# Reshaping a Minibinder for a PPOX Class Oxidoreductase

Our target was a TIGR03618 family F420-dependent PPOX class oxidoreductase from Actinomycetota, possibly one domain of the full protein.

Target sequence: MMADFESVRVMAGSETGLCVVATARPDGSVHSSVVNAGPMAHPVTGADVIALVARGAAQKVAHIRASGRASVTFRRGWQWAGIEGAAEIVTDDAGSGERGLRQLLRDVFTAAGGTHDDWDEYDRVMVEDGRVPIFITPDRILGVP

Starting minibinder, 80 residues: GSADDADVRRFLELVDAGRFREAQVFFVEAPERMTPAGRRRLREALREFIDSPLSARASAAERDTFDDLLYYILMKGGPR

Predicted starting complex, target first:
Amino acid sequence: MMADFESVRVMAGSETGLCVVATARPDGSVHSSVVNAGPMAHPVTGADVIALVARGAAQKVAHIRASGRASVTFRRGWQWAGIEGAAEIVTDDAGSGERGLRQLLRDVFTAAGGTHDDWDEYDRVMVEDGRVPIFITPDRILGVP
Amino acid sequence: GSADDADVRRFLELVDAGRFREAQVFFVEAPERMTPAGRRRLREALREFIDSPLSARASAAERDTFDDLLYYILMKGGPR
């Protein structure tokens, strides 16, 4: 069966969004790390995206600012699905859609499989950490789900 | 509790000694046996380390992993 966005959604749900995110360094080499990410609708366009939260000072954020691209792969053994696409970092209310950045950061947490019973604490931590939401819009969907 | 205190102390000992990879492995494993309050204290300890001058001794990759672990520990209201 060919991978589609629904396959990515199912795979993301299987391990609470654990995935490999890959970004390109300026020299073209690949930086990979493990994060929690999840599927959601883009807050402005409504398109299917994969979303994650990272510290604004992280290397992966700097790489995305420079290249405008990232890939995300969800896997469990040989079952896997992932995307490659344009990557966007949102840092202000205008890019956050009608619900605003605070709610967007909560929505990404939930999309990545997070559960929290103290949203005020979550909001404080997002500010303390300097966290930003990142959206990756698929232009390729790959995998053996 | 006192088991939580021991786990937080162990994490701090590892980062103070510059044993960053071992501290990261410990941080992934310890929350599974800690209370919610203990997990908050462990998270605070990691945050204090990240903000300290000592963290400059970690590689860029090690710092990225520490940053991602700060978010990871929140994902399930605690450990996986």

The target's site combined a hydrophobic patch, formed by Val53, Phe109 and Met126, with polar neighbours including His31, Asn36, Arg55, Gln59, Lys60, Asp129 and Arg131. The binder covered it mainly with its fifth helix, while Arg43 and Arg47 reached over from the third.

All structures and binding effects here were computed rather than measured, and they could be mistaken. We compared each variant with the parent sequence, meaning the best design up to that point.

## Leu74 to Pro, Met75 to Asp

Changing Leu74 to Pro and Met75 to Asp sharply decreased predicted affinity. Both original residues had rested against the target's Phe109, and Met75 also touched Asn36, Ala112, Gly113 and Gly114. The variant could not be placed reliably. Proline may have disrupted the helix, and aspartate probably suited this largely nonpolar surface poorly.

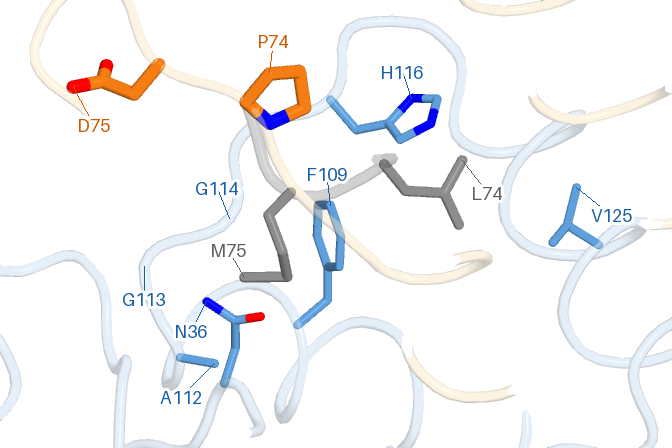
Leu74 to Pro and Met75 to Asp, laid onto the earlier pose near target Asn36, Phe109 and Ala112, with old side chains gray, new ones orange and target residues blue. Throughout, dashed lines are the polar contacts of just the one model drawn; only those that persist from model to model count as bonds in the text.

## Ala60 to Gln, Leu74 to Ser

Ala60 to Gln with Leu74 to Ser was favored by the calculation. Ala60 had made a backbone hydrogen bond to the target's Gln59, whereas the longer glutamine packed against that residue. Ser74 still touched Phe109, suggesting that leucine's bulk was unnecessary. The binder's Asp64 and Tyr72 gained contacts with Ala58 and Asn36, respectively, although Arg47 let go of Glu128. Both changes entered the parent sequence.

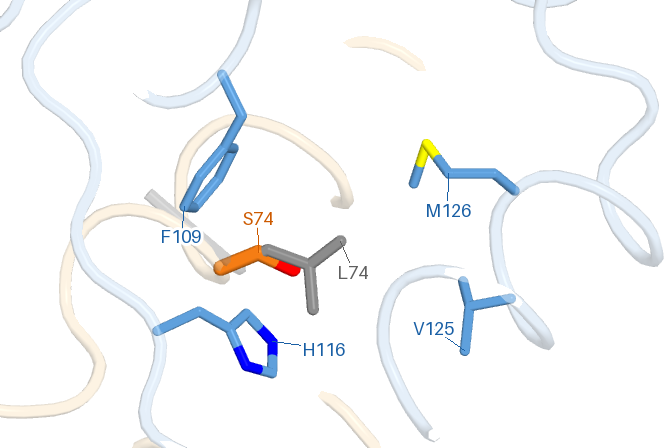
Leu74 to Ser, with target Phe109, His116, Val125 and Met126.

## Arg43 to Met, Tyr72 to Lys

Computed binding went down when Arg43 became Met and Tyr72 became Lys. Position 43 had little contact before or after. Tyr72, however, had lain against the target's Leu18 and Asn36, which lysine only grazed, so losing the ring's broad face was the likelier cost.

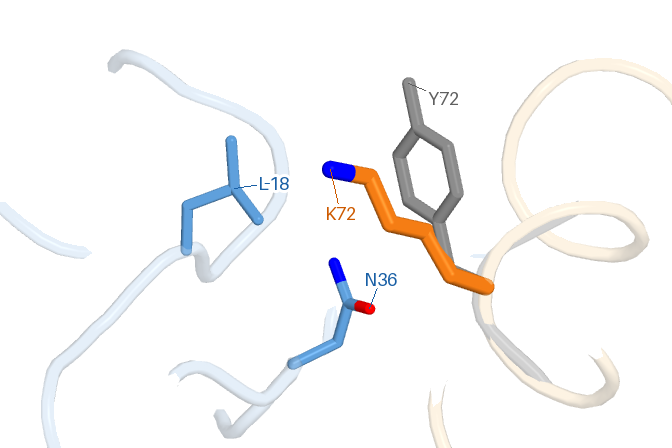
Tyr72 to Lys, with target Leu18 and Asn36.

## Tyr71 to Phe, Met75 to His

Tyr71 to Phe with Met75 to His was computed to be strongly unfavorable. Tyr71 had nestled among the target's Val53, Phe109, Met126 and Arg131, with Met75 also on Phe109. No dependable pose emerged, so we could not tell whether removing the hydroxyl or replacing flexible methionine with a polar ring mattered more.

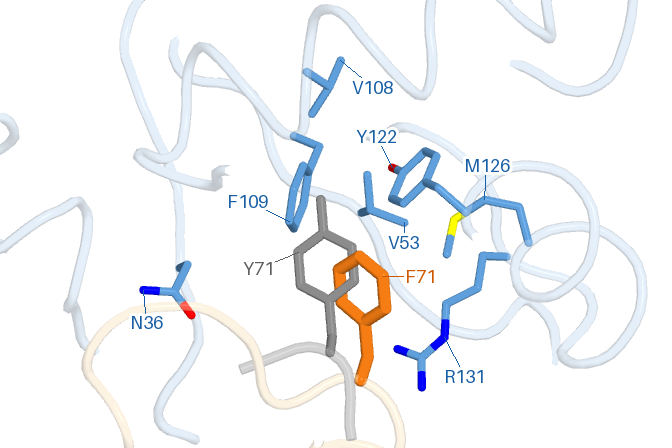
Tyr71 to Phe, with target Val53, Phe109, Tyr122, Met126 and Arg131.

## Arg47 to Thr, Gln60 to Leu

Changing Arg47 to Thr and Gln60 to Leu was predicted to impair binding severely. Leucine kept the contact with the target's Gln59, but short, neutral threonine could not replace the salt bridge to Asp129. The binder's Tyr72 also left Asn36. The lost charge pair was a plausible contributor.

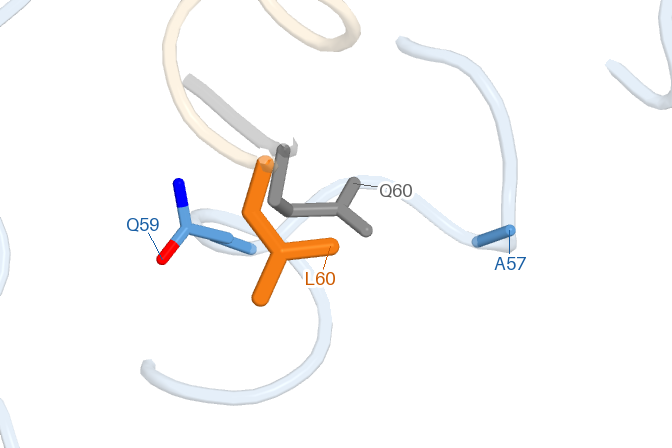
Gln60 to Leu, with target Ala57 and Gln59.

## Ala61 to Glu, Arg80 to Tyr

With Ala61 to Glu and Arg80 to Tyr, predicted affinity increased. Alanine had scarcely reached the target's Gln59, while glutamate hydrogen-bonded to both Gln59 and His31. At the binder's tail, tyrosine settled against the target's His116, Val125 and Met126, where arginine had found no lasting partner. Either could have helped, and both were carried forward.

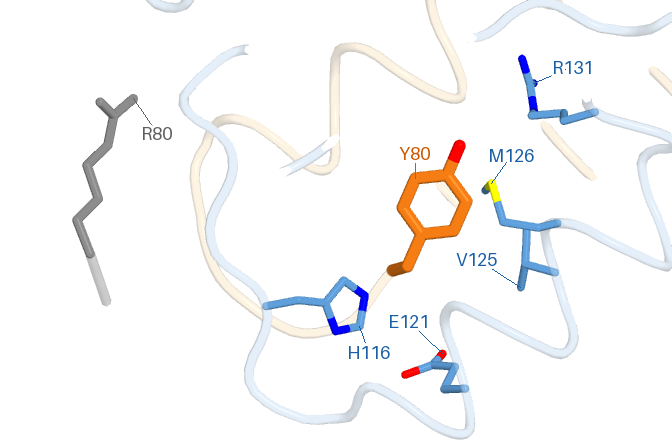
Arg80 to Tyr, with the old binder laid onto the new pose, beside target His116, Val125 and Met126.

## Arg47 to Tyr, Tyr71 to Asp

The calculation heavily disfavored Arg47 to Tyr with Tyr71 to Asp. Tyr47 traded salt bridges to the target's Glu128 and Asp129 for packing and a hydrogen bond. Asp71 abandoned the hydrophobic patch and paired with Lys60 and Arg131. The pose shifted, and the binder's Glu61 lost His31. New charge pairs apparently could not repay those losses.

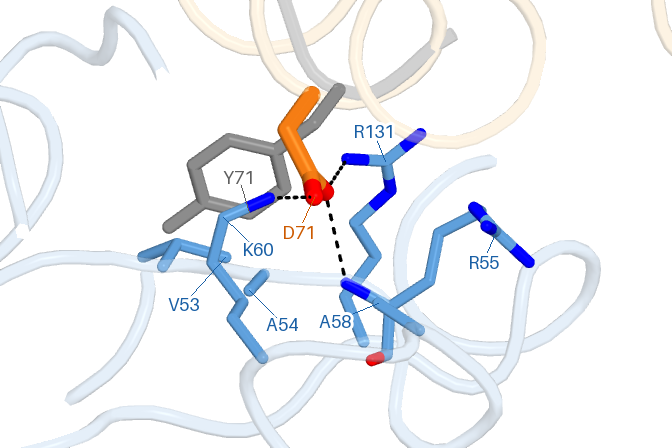
Tyr71 to Asp, with the old binder laid onto the new pose, near target Val53, Lys60 and Arg131.

## Leu70 to Met, Tyr80 to Met

Leu70 to Met with Tyr80 to Met was predicted to improve binding. Like the leucine before it, Met70 only brushed the target's Arg131. Met80 gave up the tyrosine's packing, and the binder's Arg47 lost its bridge to Glu128. The contacts did not explain the gain. Both methionines joined the parent sequence.

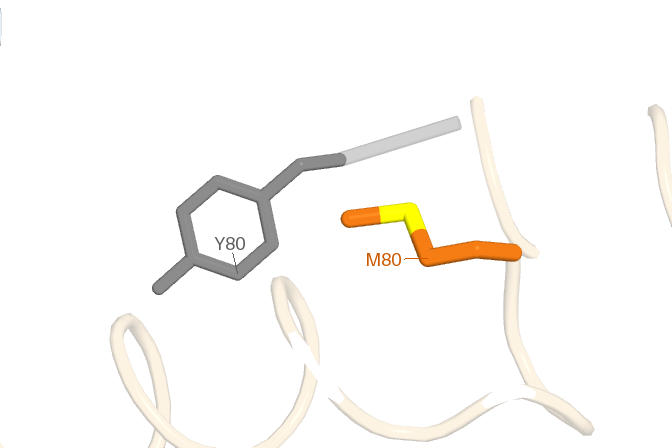
Tyr80 to Met, with the old binder laid onto the new pose and no target residue near enough to draw.

## Glu61 to Asp, Tyr71 to Ser

Computed binding fell steeply on changing Glu61 to Asp and Tyr71 to Ser. The shorter acid held the target's Gln59 but lost His31. Serine hydrogen-bonded to Arg131 yet left the hydrophobic patch uncovered, and the binder's Tyr72 lost its packing too. Both replacements seemed too short for their jobs.

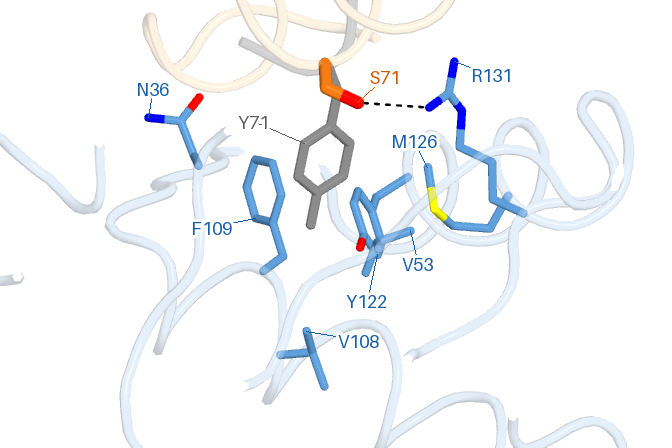
Tyr71 to Ser, with target Val53, Phe109, Met126 and Arg131.

## Asp68 to Thr, Tyr71 to Met

Asp68 to Thr with Tyr71 to Met brought a large decrease in predicted affinity. The pair removed the acid bridging to the target's Lys60 and the ring covering the hydrophobic patch. With no trustworthy pose, we could not say whether methionine filled that space.

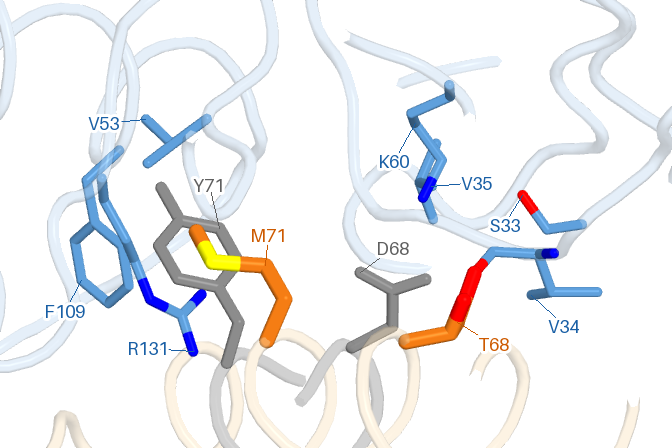
Asp68 to Thr and Tyr71 to Met, with target Val53, Lys60, Phe109 and Arg131.

## Asp67 to Tyr, Tyr71 to Leu

Changing Asp67 to Tyr and Tyr71 to Leu left computed binding about the same. Tyr67 lost the salt bridge to the target's Arg55 but packed against Arg55, Asp129 and Arg131, keeping the backbone hydrogen bond to Arg131. Leu71 retained the tyrosine's contacts except Met126. The new ring may have offset the smaller side chain, but the parent sequence stayed unchanged.

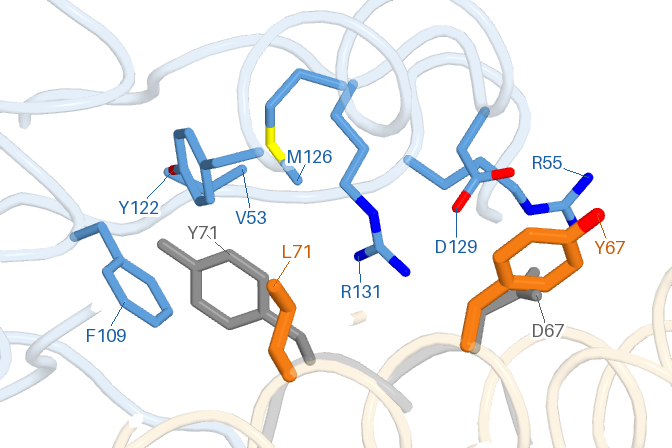
Asp67 to Tyr and Tyr71 to Leu, with target Val53, Arg55, Phe109, Asp129 and Arg131.

## Arg43 to Leu, Asp64 to Ser

Arg43 to Leu with Asp64 to Ser was computed to be very unfavorable. Neither residue at position 43 held the target. Asp64 had touched the target's Ala58 and hydrogen-bonded to the backbone and side chain of Gln59, whereas serine merely grazed Lys60. That pointed to the aspartate as the more important loss.

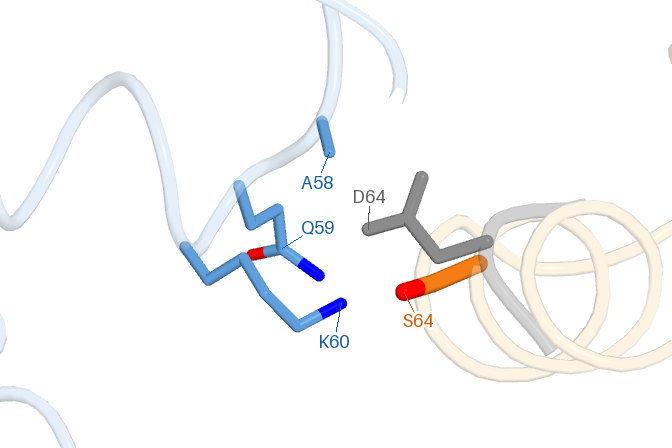
Asp64 to Ser, with target Ala58, Gln59 and Lys60.

## Asp68 to Val, Tyr72 to Phe

Predicted affinity dropped sharply with Asp68 to Val and Tyr72 to Phe, and the binder's placement became uncertain. Phenylalanine preserved the ring that had rested on the target's Leu18 and Asn36, but valine could not form the salt bridge to Lys60. Valine looked more disruptive, though the missing hydroxyl could also have mattered.

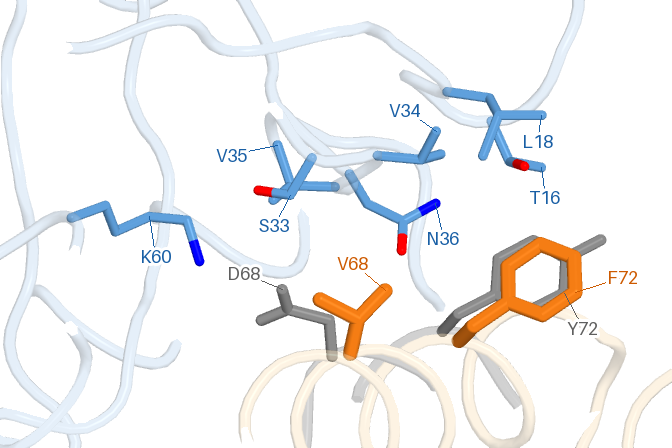
Asp68 to Val and Tyr72 to Phe, with target Leu18, Asn36 and Lys60.

## Tyr71 to Leu, Gly78 to Leu

Tyr71 to Leu with Gly78 to Leu was disfavored by the calculation. This time Leu71 kept only the target's Val53 and Arg131, and loop position 78 still had no stable partner. The binder's Arg63 also approached the like-charged Arg55. Without Tyr67 alongside, leucine seemed an incomplete substitute, although losing glycine's flexibility might have contributed.

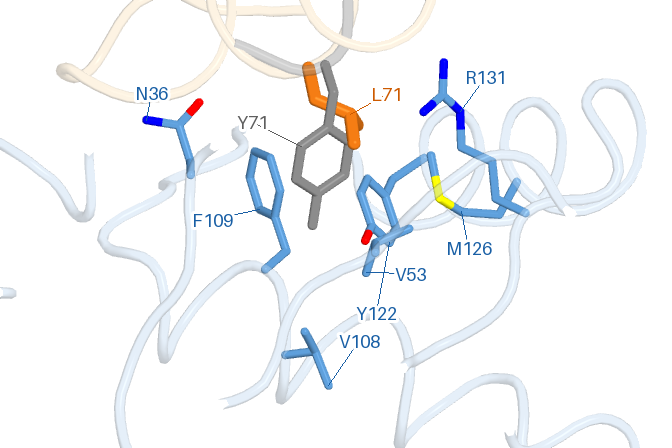
Tyr71 to Leu, with target Val53, Phe109, Met126 and Arg131.

## Asp68 to Asn, Tyr71 to His

Changing Asp68 to Asn and Tyr71 to His was predicted to impair binding greatly. No reliable pose was found. Asparagine kept aspartate's shape without its charge for the target's Lys60, while histidine offered a smaller, more polar ring to the hydrophobic patch. Either could have been responsible.

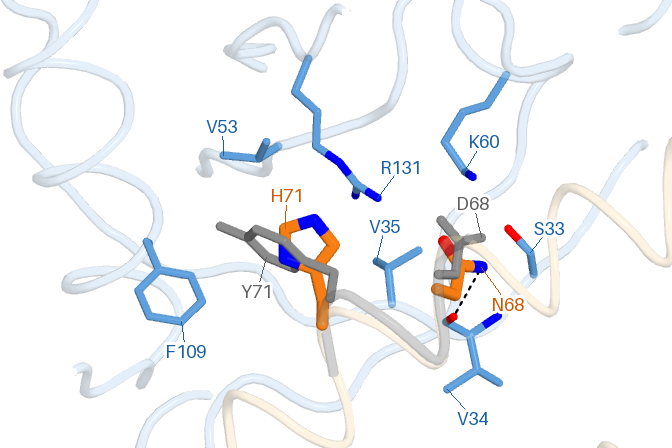
Asp68 to Asn and Tyr71 to His, with target Val53, Lys60, Phe109 and Arg131.

## Arg47 to Trp, Glu61 to Asp

For Arg47 to Trp with Glu61 to Asp, computed binding went down. Tryptophan lay against the target's Val125 and Glu128 instead of pairing with Asp129. Asp61 again reached Gln59 but missed His31, suggesting that glutamate's extra carbon let it span both.

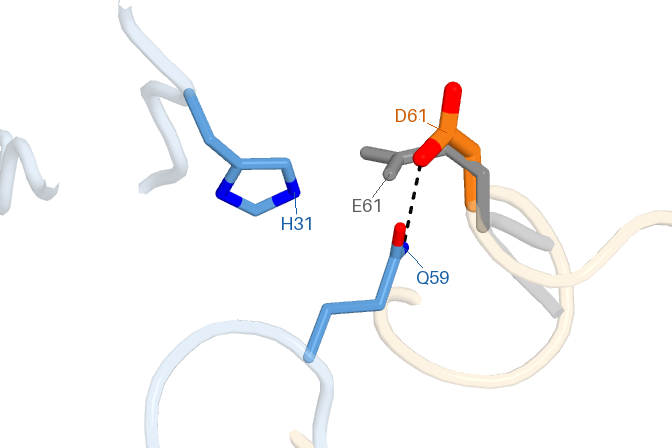
Glu61 to Asp, with target His31 and Gln59.

## Asp68 to Gly, Met70 to Tyr

Asp68 to Gly with Met70 to Tyr decreased predicted affinity. Tyr70 gained contact with the target's Val125, but glycine gave up the Lys60 salt bridge and may have loosened the helix. The binder's Tyr71 lost Arg131, and several like charges drew close across the interface.

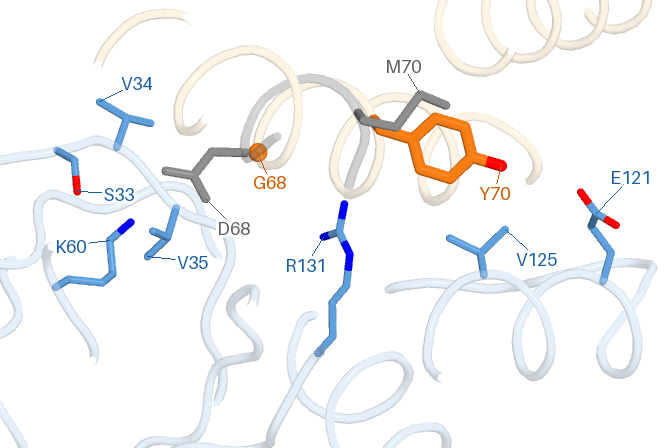
Asp68 to Gly and Met70 to Tyr, with target Lys60, Val125 and Arg131.

## What this target wanted

The best design came from the Leu70 to Met and Tyr80 to Met variant. Relative to the start, it carried Gln60, Glu61, Met70, Ser74 and Met80, and its predicted binding was far better, with a confidently modelled interface.

Final sequence: GSADDADVRRFLELVDAGRFREAQVFFVEAPERMTPAGRRRLREALREFIDSPLSARASQEERDTFDDLMYYISMKGGPM

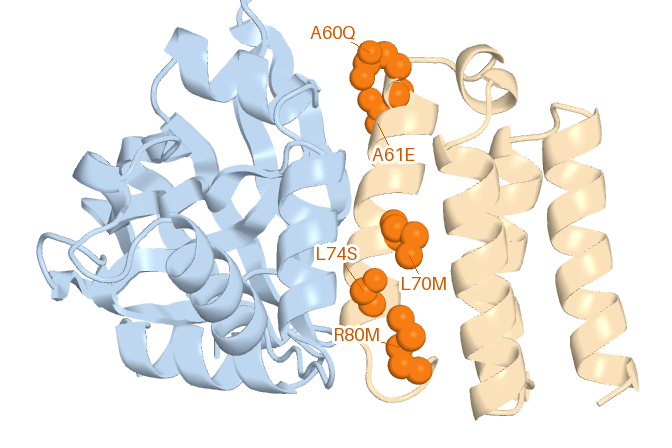
The final complex, with the target pale blue, the binder pale orange and side chains differing from the start as orange spheres.

Because changes came in pairs, each position's role remained an inference. The predictions favored a large hydrophobic side chain at binder position 71, with tyrosine covering the target's Val53, Phe109, Met126 and Arg131. Beside it, they favored Tyr72 against Leu18 and Asn36, and flexible, nonpolar Met75 against Asn36, Phe109 and Ala112. Position 74 tolerated a small serine.

Around that core, the predictions favored matched polar partners. The binder's Glu61 reached the target's His31 and Gln59, Gln60 and Asp64 also held Gln59, Asp68 paired with Lys60, and Arg47 paired with Asp129. Asp67 bridged to Arg55, though tyrosine was tolerated there alongside Leu71.

The calculations argued against small or polar replacements at binder positions 71 and 75, proline within the binding helix, shortening Glu61, and removing the charges at positions 47, 64 and 68.